# A minibinder interface with the molybdopterin synthase catalytic subunit

The target was the molybdopterin synthase catalytic subunit from Planctomycetales.

Target sequence: MIQLTHDPIDFSALTESVRSPACGAVVLFLGTVREMTNGAQTLRLAYDAYPAMAEAKIAELEAMARERWPLQEVRIVHRLGTLELGEVSVAIAVSSPHRADAFDAGRWLIDRFKAVVPIWKQEHWADGTTEWVHPGIADPPAESRESGSPLPRERGQG

Starting binder sequence: MEIVKEKYKDGVVLKIKLKEDVTSEEKKEIVKEAKREIKGKEKIVKRFFIDDLEGILSIWLFPYKEDEESMEKVEKVAEELAERLKEKFN

Co-folded model of the target and the binder:
């Protein structure tokens, strides 16, 4: 099950939904809004997506994971809109007969999700500035500190 | 190379299945050519995104608007890009 939603994620219900008598393992990953990002204080995050294409890519990731690991259920939910500190932006729940497969698939799914799914993140910094972060092959180095204003709108895509 | 086009209400994607013997350098050249071609269409393609997932390159092209006219223009760009890549990289 793949879902993009503007509602808060009910990850307790999500986790229960992947349980099965055939599975000895359930793995849940939660992505949450952190207070500090690269040394800067985050006030809130906003997420936006191309819904049809995002859902298609997420379905592709699930299919690939099922080809590699014996998975019973895979549930992936991403929240869109504005999120406050500590709120859950993404939940990935997987179940498998054995824990190694559940952990390996769960990690693979979130790593690929962050790399290839067309969901955009807007940082709202405590100093009142904002910044959109794009997914892509060539991301900026994580160490760099952005001390200036948000980038101009004429900045091209890579 | 094998290229499949998929159309959605919010964009078009080209999926490029690379041969097993394609090198990392050859892949970089394909991506570089795709970026060059798409940047020349910036009045039609609002955003693009290229990912590499397990030997499949996906080139995502997004219109300025989700209306029929804008989507048709983006789809034409995708078709021309697919032909260009087939010509240059076989």
């Amino acid at each position: 099950m793949i879902q993009l939603t503007h509602d808060p994620i009910d990850f307790s219900a999500l986790t229960e939904s992947v349980r099965s008598p055939a599975c000895g393992a359930v793995v849940l990953f939660l992505g949450t809004v952190r207070e500090m990002t690269n040394g800067a204080q985050t006030l809130r995050l906003a997420y936006d997506a191309y819904p049809a294409m995002a859902e298609a890519k997420i379905a592709e990731l699930e299919a690939m994971a099922r080809e590699r690991w014996p998975l019973q259920e895979v549930r992936i939910v991403h929240r869109l809109g504005t999120l406050e500190l500590g709120e859950v932006s993404v939940a990935i729940a997987v179940s498998s007969p054995h824990r190694a497969d559940a952990f390996d698939a769960g990690r693979w799914l979130i790593d690929r999700f962050k790399a290839v799914v067309p969901i955009w993140k807007q940082e709202h910094w405590a100093d009142g500035t904002t910044e959109w972060v794009h997914p892509g092959i060539a991301d900026p180095p994580a160490e760099s500190r952005e001390s200036g204003s948000p980038l101009p709108r004429e900045r091209g895509q890579g | 190379m094998e290229i499949v086009k998929e159309k959605y209400k919010d964009g078009v994607v080209l999926k490029i299945k690379l041969k097993e013997d394609v090198t990392s350098e050859e892949k970089k050249e394909i991506v570089k050519e795709a970026k060059r071609e798409i940047k020349g269409k910036e009045k039609i393609v609002k955003r693009f995104f290229i990912d590499d997932l397990e030997g499949i390159l996906s080139i995502w092209l997004f219109p300025y608007k989700e209306d029929e006219e804008s989507m048709e223009k983006v789809e034409k760009v995708a078709e021309e890009l697919a032909e260009r890549l087939k010509e240059k990289f076989n």

Nothing was measured in the laboratory, so all structures and effects on binding are computed predictions.

## The third strand and its neighbors

Trial 1 swapped K to R at position 15, D to R at position 52 and E to D at position 54. Predicted binding was weaker. Binder residue 54, in a loop, kept its salt bridge to target R68, but the shorter aspartate lost the bridge to R112 and the hydrogen bond to W108. Binder R15 still paired with target E60 but sat near the like charge of K57, while the new R52 only grazed target V116.

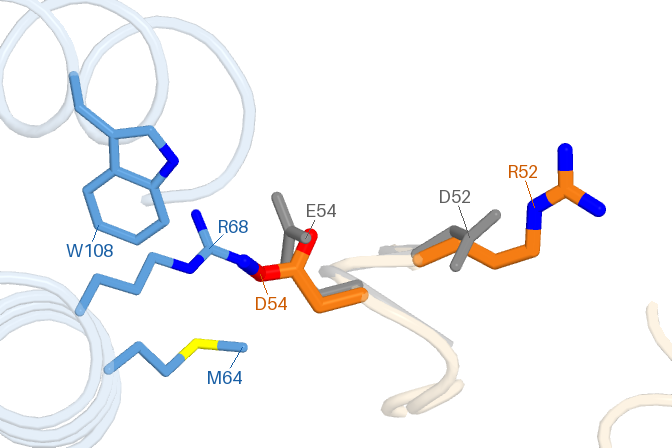
E to D at position 54 and D to R at position 52 near target M64, R68 and W108, with the old binder overlaid on the new pose (old side chains gray, new orange, target blue). The close-ups each come from a single predicted structure, whose polar contacts are dashed; only those that persist from model to model count as bonds in the text.

Trial 2, F to L at position 48 and F to H at position 62, left predicted binding essentially unchanged. On the binder's fourth strand, histidine lay against target Y50 and M53 as phenylalanine had, suggesting that either flat ring could serve. Binder residue 48 went from no steady contact to merely brushing target D139.

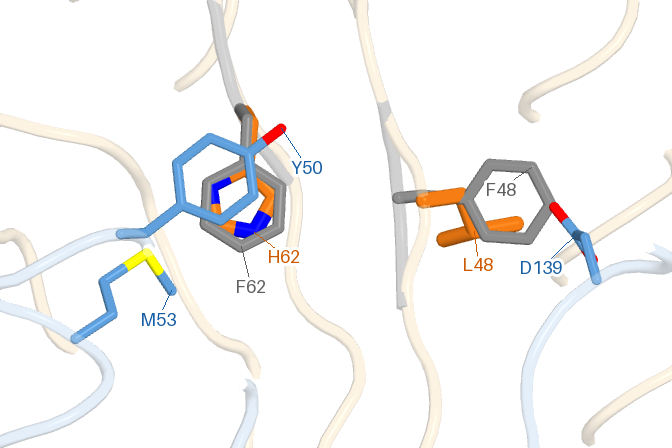
F to H at position 62 and F to L at position 48 near target Y50, M53 and D139, with the old binder overlaid.

Trial 3 combined I to W at position 50, D to W at position 51 and W to D at position 60. The calculation showed no clear preference. In a shifted pose, binder residue 50 lost contact with target I137. Binder W51 now packed against target K57, while D60 took over the salt bridge to that lysine. Moving the acid may have compensated for its loss at 51.

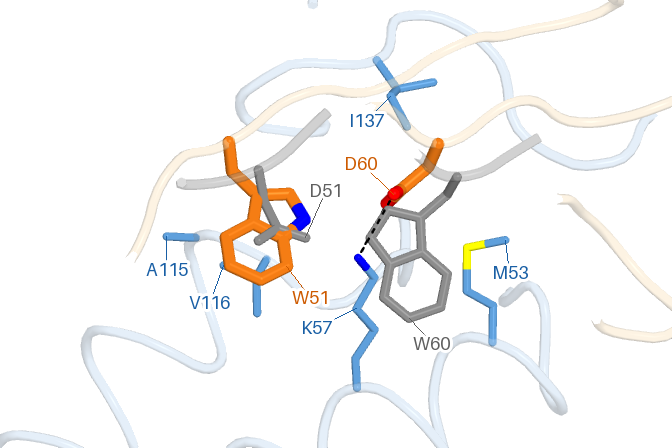
D to W at position 51 and W to D at position 60 near target M53, K57 and V116.

Trial 4 changed F to Q at position 49 and E to G at position 54, with little effect on predicted binding. Binder Q49 gave up packing against target P135 and G136 but hydrogen-bonded to the V116 backbone. Glycine at 54 shed the bonds to target R68, R112 and W108, so these were either dispensable here or offset by the glutamine.

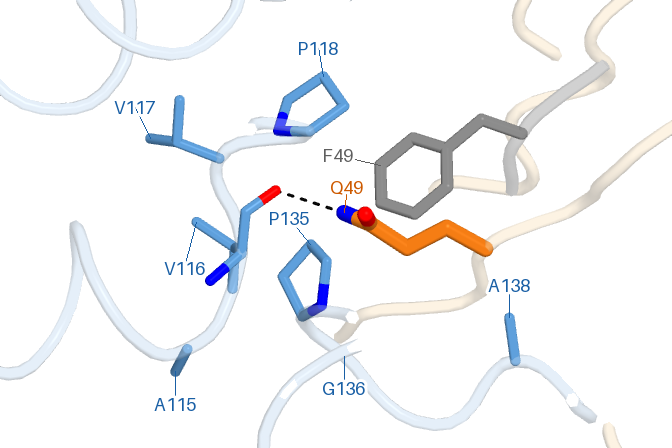
F to Q at position 49 near target V116, P135 and G136.

Trial 5, D to P at position 52 and L to R at position 53, was strongly disfavored by the calculation. No reliable pose emerged. Binder L53 had rested against target L61, M64 and R112, a partly hydrophobic, partly positive surface that probably suits arginine poorly. Proline could also have distorted the strand.

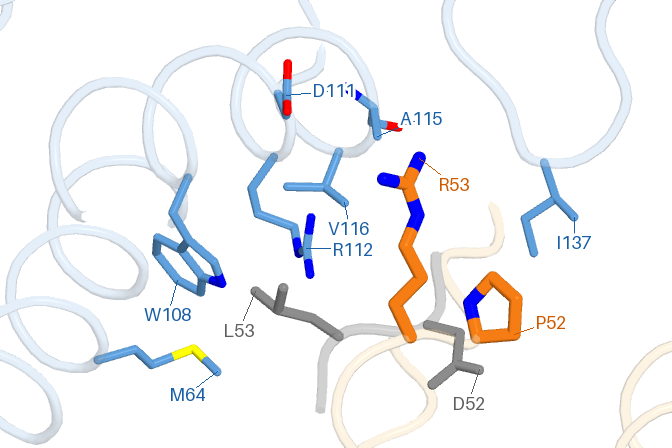
L to R at position 53 and D to P at position 52, overlaid on the earlier pose near target M64, W108 and R112.

Trial 6 swapped G to D at position 11, F to N at position 48 and E to W at position 54. Predicted binding was much weaker, and the binder again could not be placed with confidence. Tryptophan may have crowded the site beside target R68 and R112, or aspartate the spot where binder G11 had skimmed target M53.

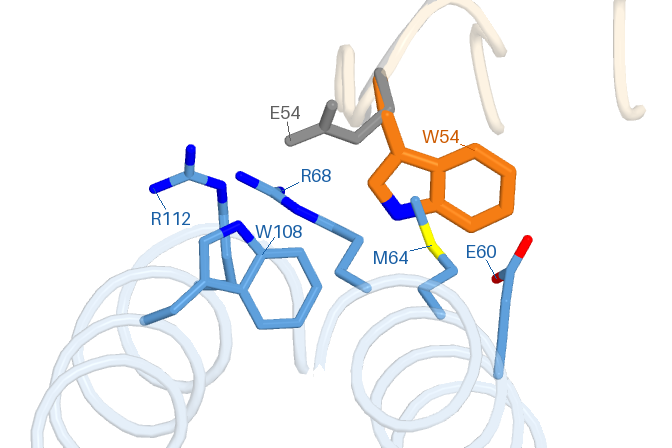
E to W at position 54, overlaid on the earlier pose near target M64, R68, W108 and R112.

## The first helix and the sheet

Trial 7 combined K to R at position 35, F to Y at position 48 and F to H at position 49. It was predicted to boost binding greatly and became the best design so far. The pose shifted, and binder H49 hydrogen-bonded to the target V116 backbone while packing against P118, W120, H134 and P135. A ring that can also donate a hydrogen bond plausibly suited this site. Binder R35 and Y48, at previously unengaged positions, lightly touched the target loop around D139. No swap was tested alone.

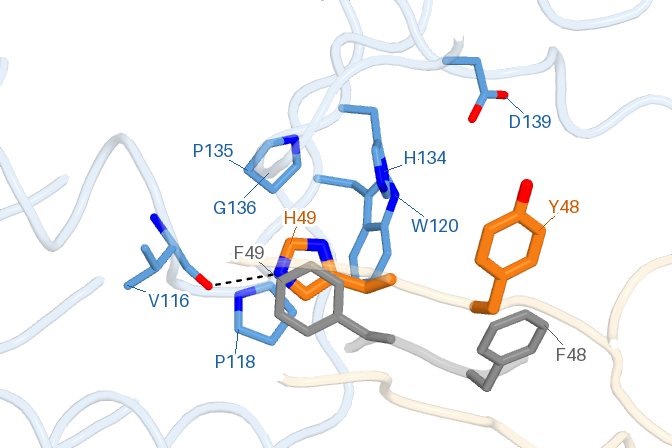
F to H at position 49 and F to Y at position 48 near target V116, P118, W120 and D139.

Trial 8 changed K to M at position 28, K to R at position 39 and D to S at position 51, and was predicted to diminish binding sharply. Binder M28, on the first helix, gained packing against target I137, while R39 found no steady partner. Serine at 51 lost the salt bridge to target K57, perhaps costly because no other acid replaced it.

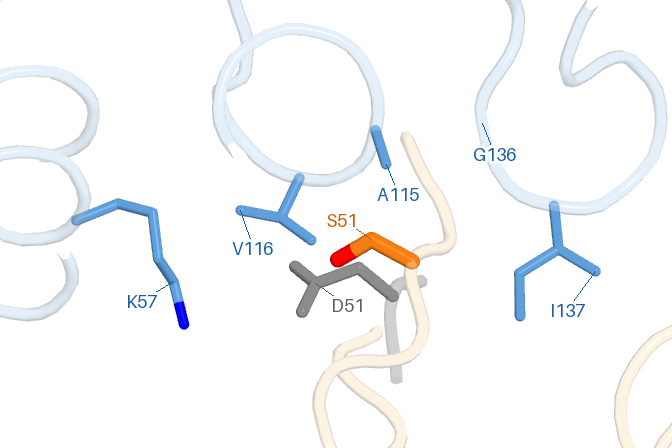
D to S at position 51 near target K57 and V116.

Trial 9 made the swaps D to S at position 51, D to E at position 52 and N to G at position 90. The calculation disfavored it. Target K57 lost its salt bridge to binder residue 51 and its hydrogen bond to binder S58. Residue 52 of the binder stayed marginal, and residue 90 made no steady contact before or after.

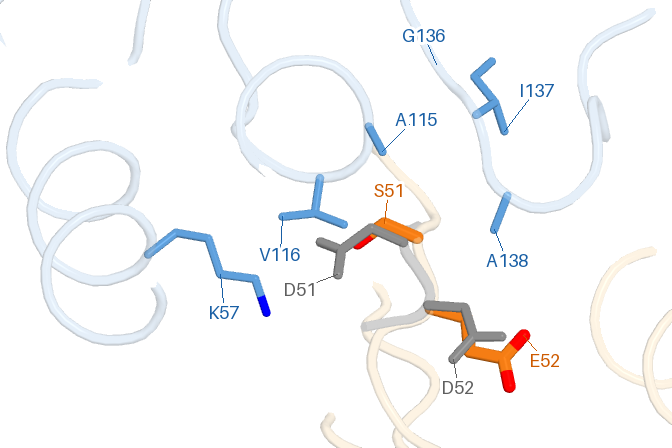
D to S at position 51 and D to E at position 52 near target K57, V116 and A138.

Trial 10, L to M at position 61 and F to I at position 62, gave weaker predicted binding. Binder I62 still met target Y50 and M53 but no longer reached W120, and binder H49 lost its hold on V116 and P118. A branched side chain may fill this space less well than a ring. Binder residue 61 lost only a faint contact with target M53.

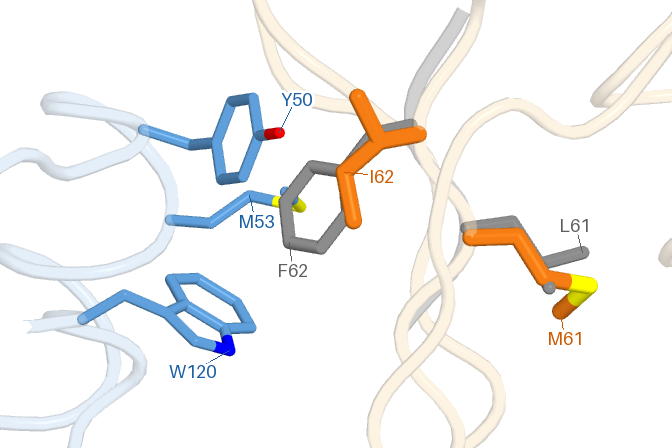
F to I at position 62 and L to M at position 61 near target Y50, M53 and W120.

## Contacts along the target's helices

Trial 11 swapped Y to S at position 8 and E to R at position 54. Predicted binding was far weaker. Binder Y8, on the first strand, had covered target A52, M53 and A56, whereas the small serine only brushed M53. Binder R54 paired with target E67 in place of R68 and R112. Both the lost packing and the reversed charge may have contributed.

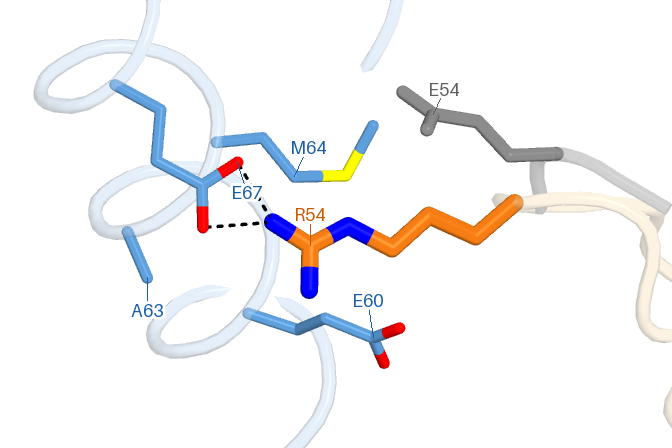
E to R at position 54 near target M64 and E67, with the old binder overlaid.

Trial 12 combined K to L at position 15, D to E at position 51 and E to K at position 54, and was heavily disfavored by the calculation. The binder's salt bridges from these positions to target E60, K57, R68 and R112 all vanished as the pose shifted. Even E51, still acidic, missed K57. Lysine at 54 was plausibly repelled by the target arginines.

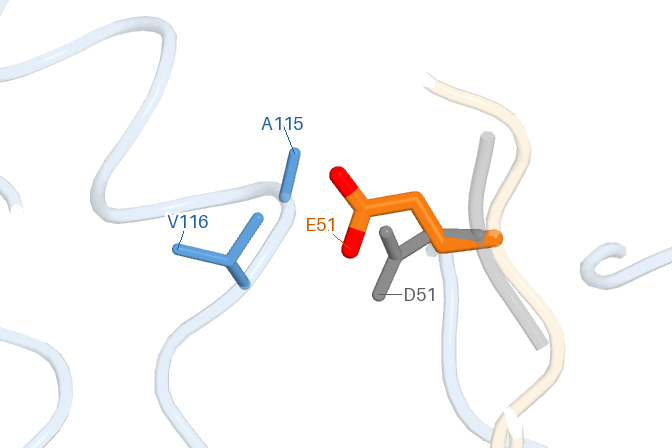
D to E at position 51 near target A115 and V116, with the old binder overlaid.

Trial 13 changed R to A at position 47, L to M at position 53 and L to A at position 61. The set was predicted to diminish binding. Binder A47 retained target W120 but lost Y50, probably for lack of reach. Binder M53 kept most of leucine's packing but not that with target R112, which also lost its bridge to binder E54. Binder A61 had no steady contact.

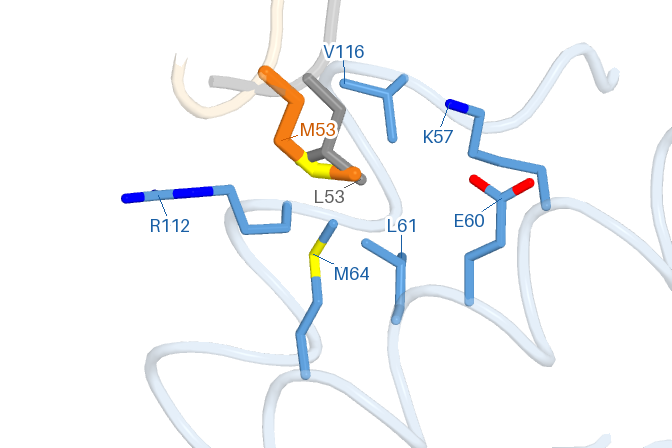
L to M at position 53 near target L61, M64, R112 and V116.

## The target's C-terminal loop and the sheet face

Trial 14 swapped I to W at position 50, D to V at position 52 and L to V at position 61. Predicted binding fell. Binder I50 had formed a backbone hydrogen bond with target I137; in the new pose, W50 and V52 bonded instead to the backbone of target G148 and E146. Contacts with target R112 were lost, and the possibly flexible tail seemed a poor substitute. Binder V61 did not engage the target.

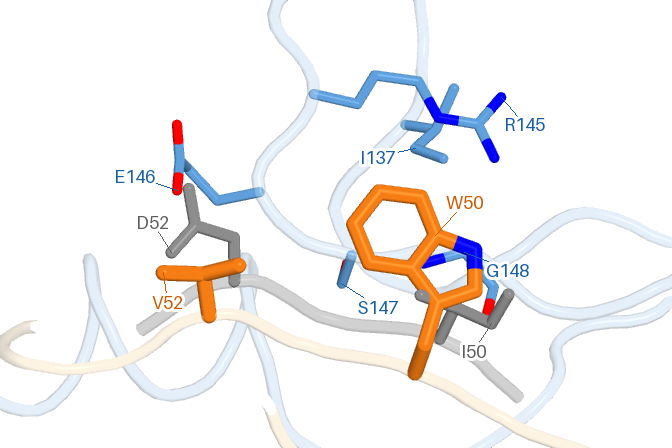
I to W at position 50 and D to V at position 52 near target I137, E146 and G148.

Trial 15, R to M at position 35 and D to Y at position 52, was disfavored by the calculation. The binder's light contacts from 35 to target A138 and P140, and from 52 to V116 and I137, disappeared. Such small losses hardly explain the result, although the pose also moved and binder E54 parted from target R112.

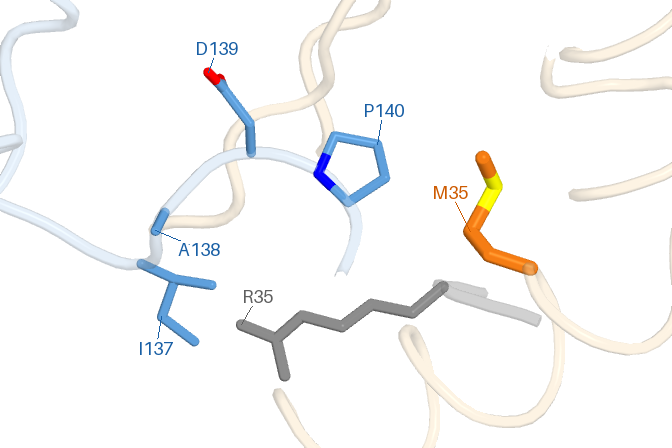
R to M at position 35 near target A138, D139 and P140.

Trial 16 combined Y to F at position 8, D to N at position 51 and L to A at position 53. Predicted binding was much weaker. In an altered pose, binder F8 lost target A52, and the uncharged N51 lost the bridge to target K57. Alanine at 53 surrendered the packing against target L61, M64 and V116, probably leaving a hydrophobic patch uncovered.

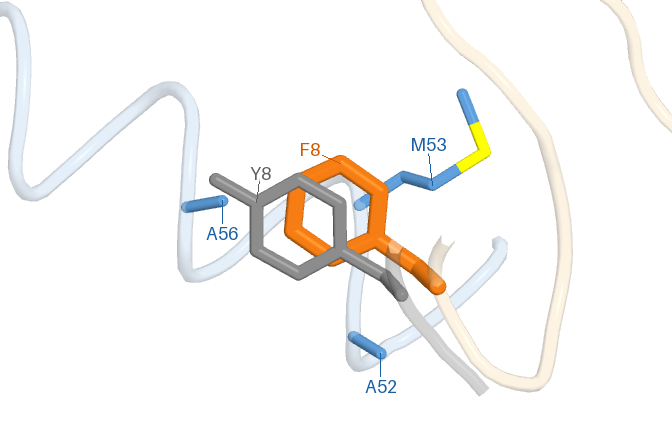
Y to F at position 8 near target A52, M53 and A56.

Trial 17 changed V to E at position 13, K to R at position 39 and W to D at position 60. It was predicted to boost binding and became the best design so far. Binder V13 had only grazed target M53, and W60 had packed against M53 and K57. Now E13 and D60 each formed a salt bridge with K57, and the previously unengaged binder residue 39 paired with target D139. Better charge matching probably outweighed E13's proximity to target E60.

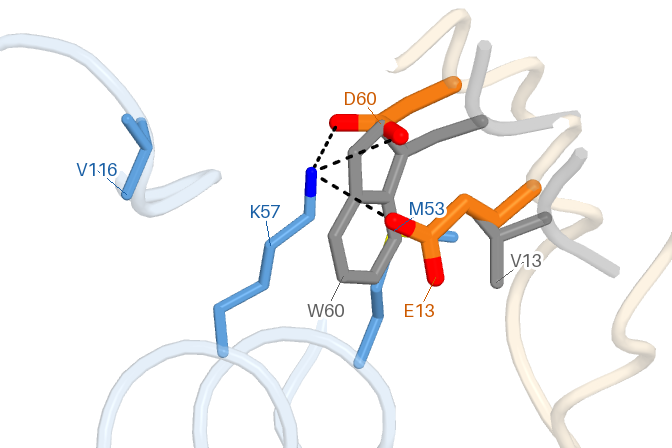
W to D at position 60 and V to E at position 13 near target M53 and K57.

Trial 18, D to S at position 51 and D to E at position 52, gave stronger predicted binding and was kept. Binder S51 retained target V116 but lost the bridge to K57, and E52 remained peripheral. Elsewhere, binder V31 packed against target I137, and R35 hydrogen-bonded to the A138 backbone. These swaps had been disfavored in trial 9, alongside the swap at 90. With binder E13 and D60 now serving K57, the acid at 51 had plausibly become redundant.

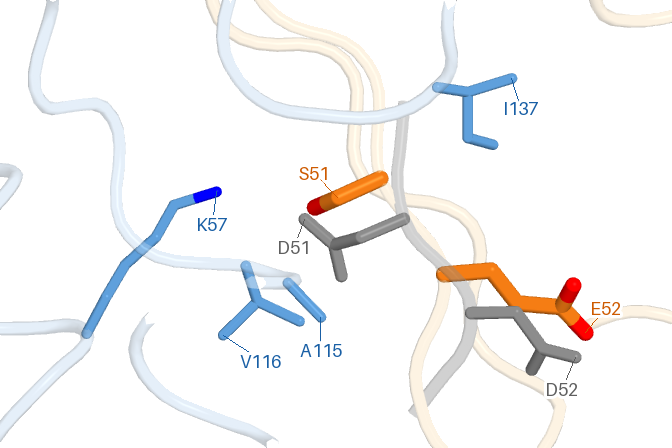
D to S at position 51 and D to E at position 52 near target K57, V116 and I137.

## The interface as a whole

The best design overall carried the swaps of trials 7, 17 and 18. Its interface was modelled with confidence, and its predicted binding was far stronger than that of the starting design.

Final binder sequence: MEIVKEKYKDGVELKIKLKEDVTSEEKKEIVKEARREIRGKEKIVKRYHISELEGILSIDLFPYKEDEESMEKVEKVAEELAERLKEKFN

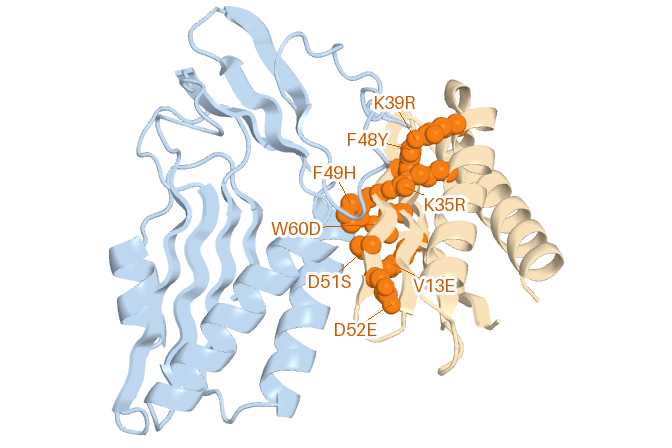
The final complex, with the target pale blue, the binder pale orange and side chains that differ from the start as orange spheres.

Because swaps came in groups, preferences at single positions remain inferences. The predictions favor a binder sheet that covers the target's hydrophobic patches: tyrosine at 8 over A52, M53 and A56, a ring at 62 against Y50 and M53, histidine at 49 among V116, P118 and W120, and leucine at 53 against M64 and V116.

Around this packing, they favor complementary charges. Target K57 wants an acidic partner, best supplied here from binder positions 13 and 60, with serine then suitable at 51. Binder K15 pairs with target E60, E54 with R68, and R47 with D48. Arginines at binder positions 35 and 39 meet target D139, beside the backbone bond from binder I50 to target I137.

The predictions argue against leaving target K57 without an acid, shrinking binder residues 8, 47 or 53, placing a positive charge at 53 or 54, and trading the target's I137 loop and R112 for contacts farther along its tail.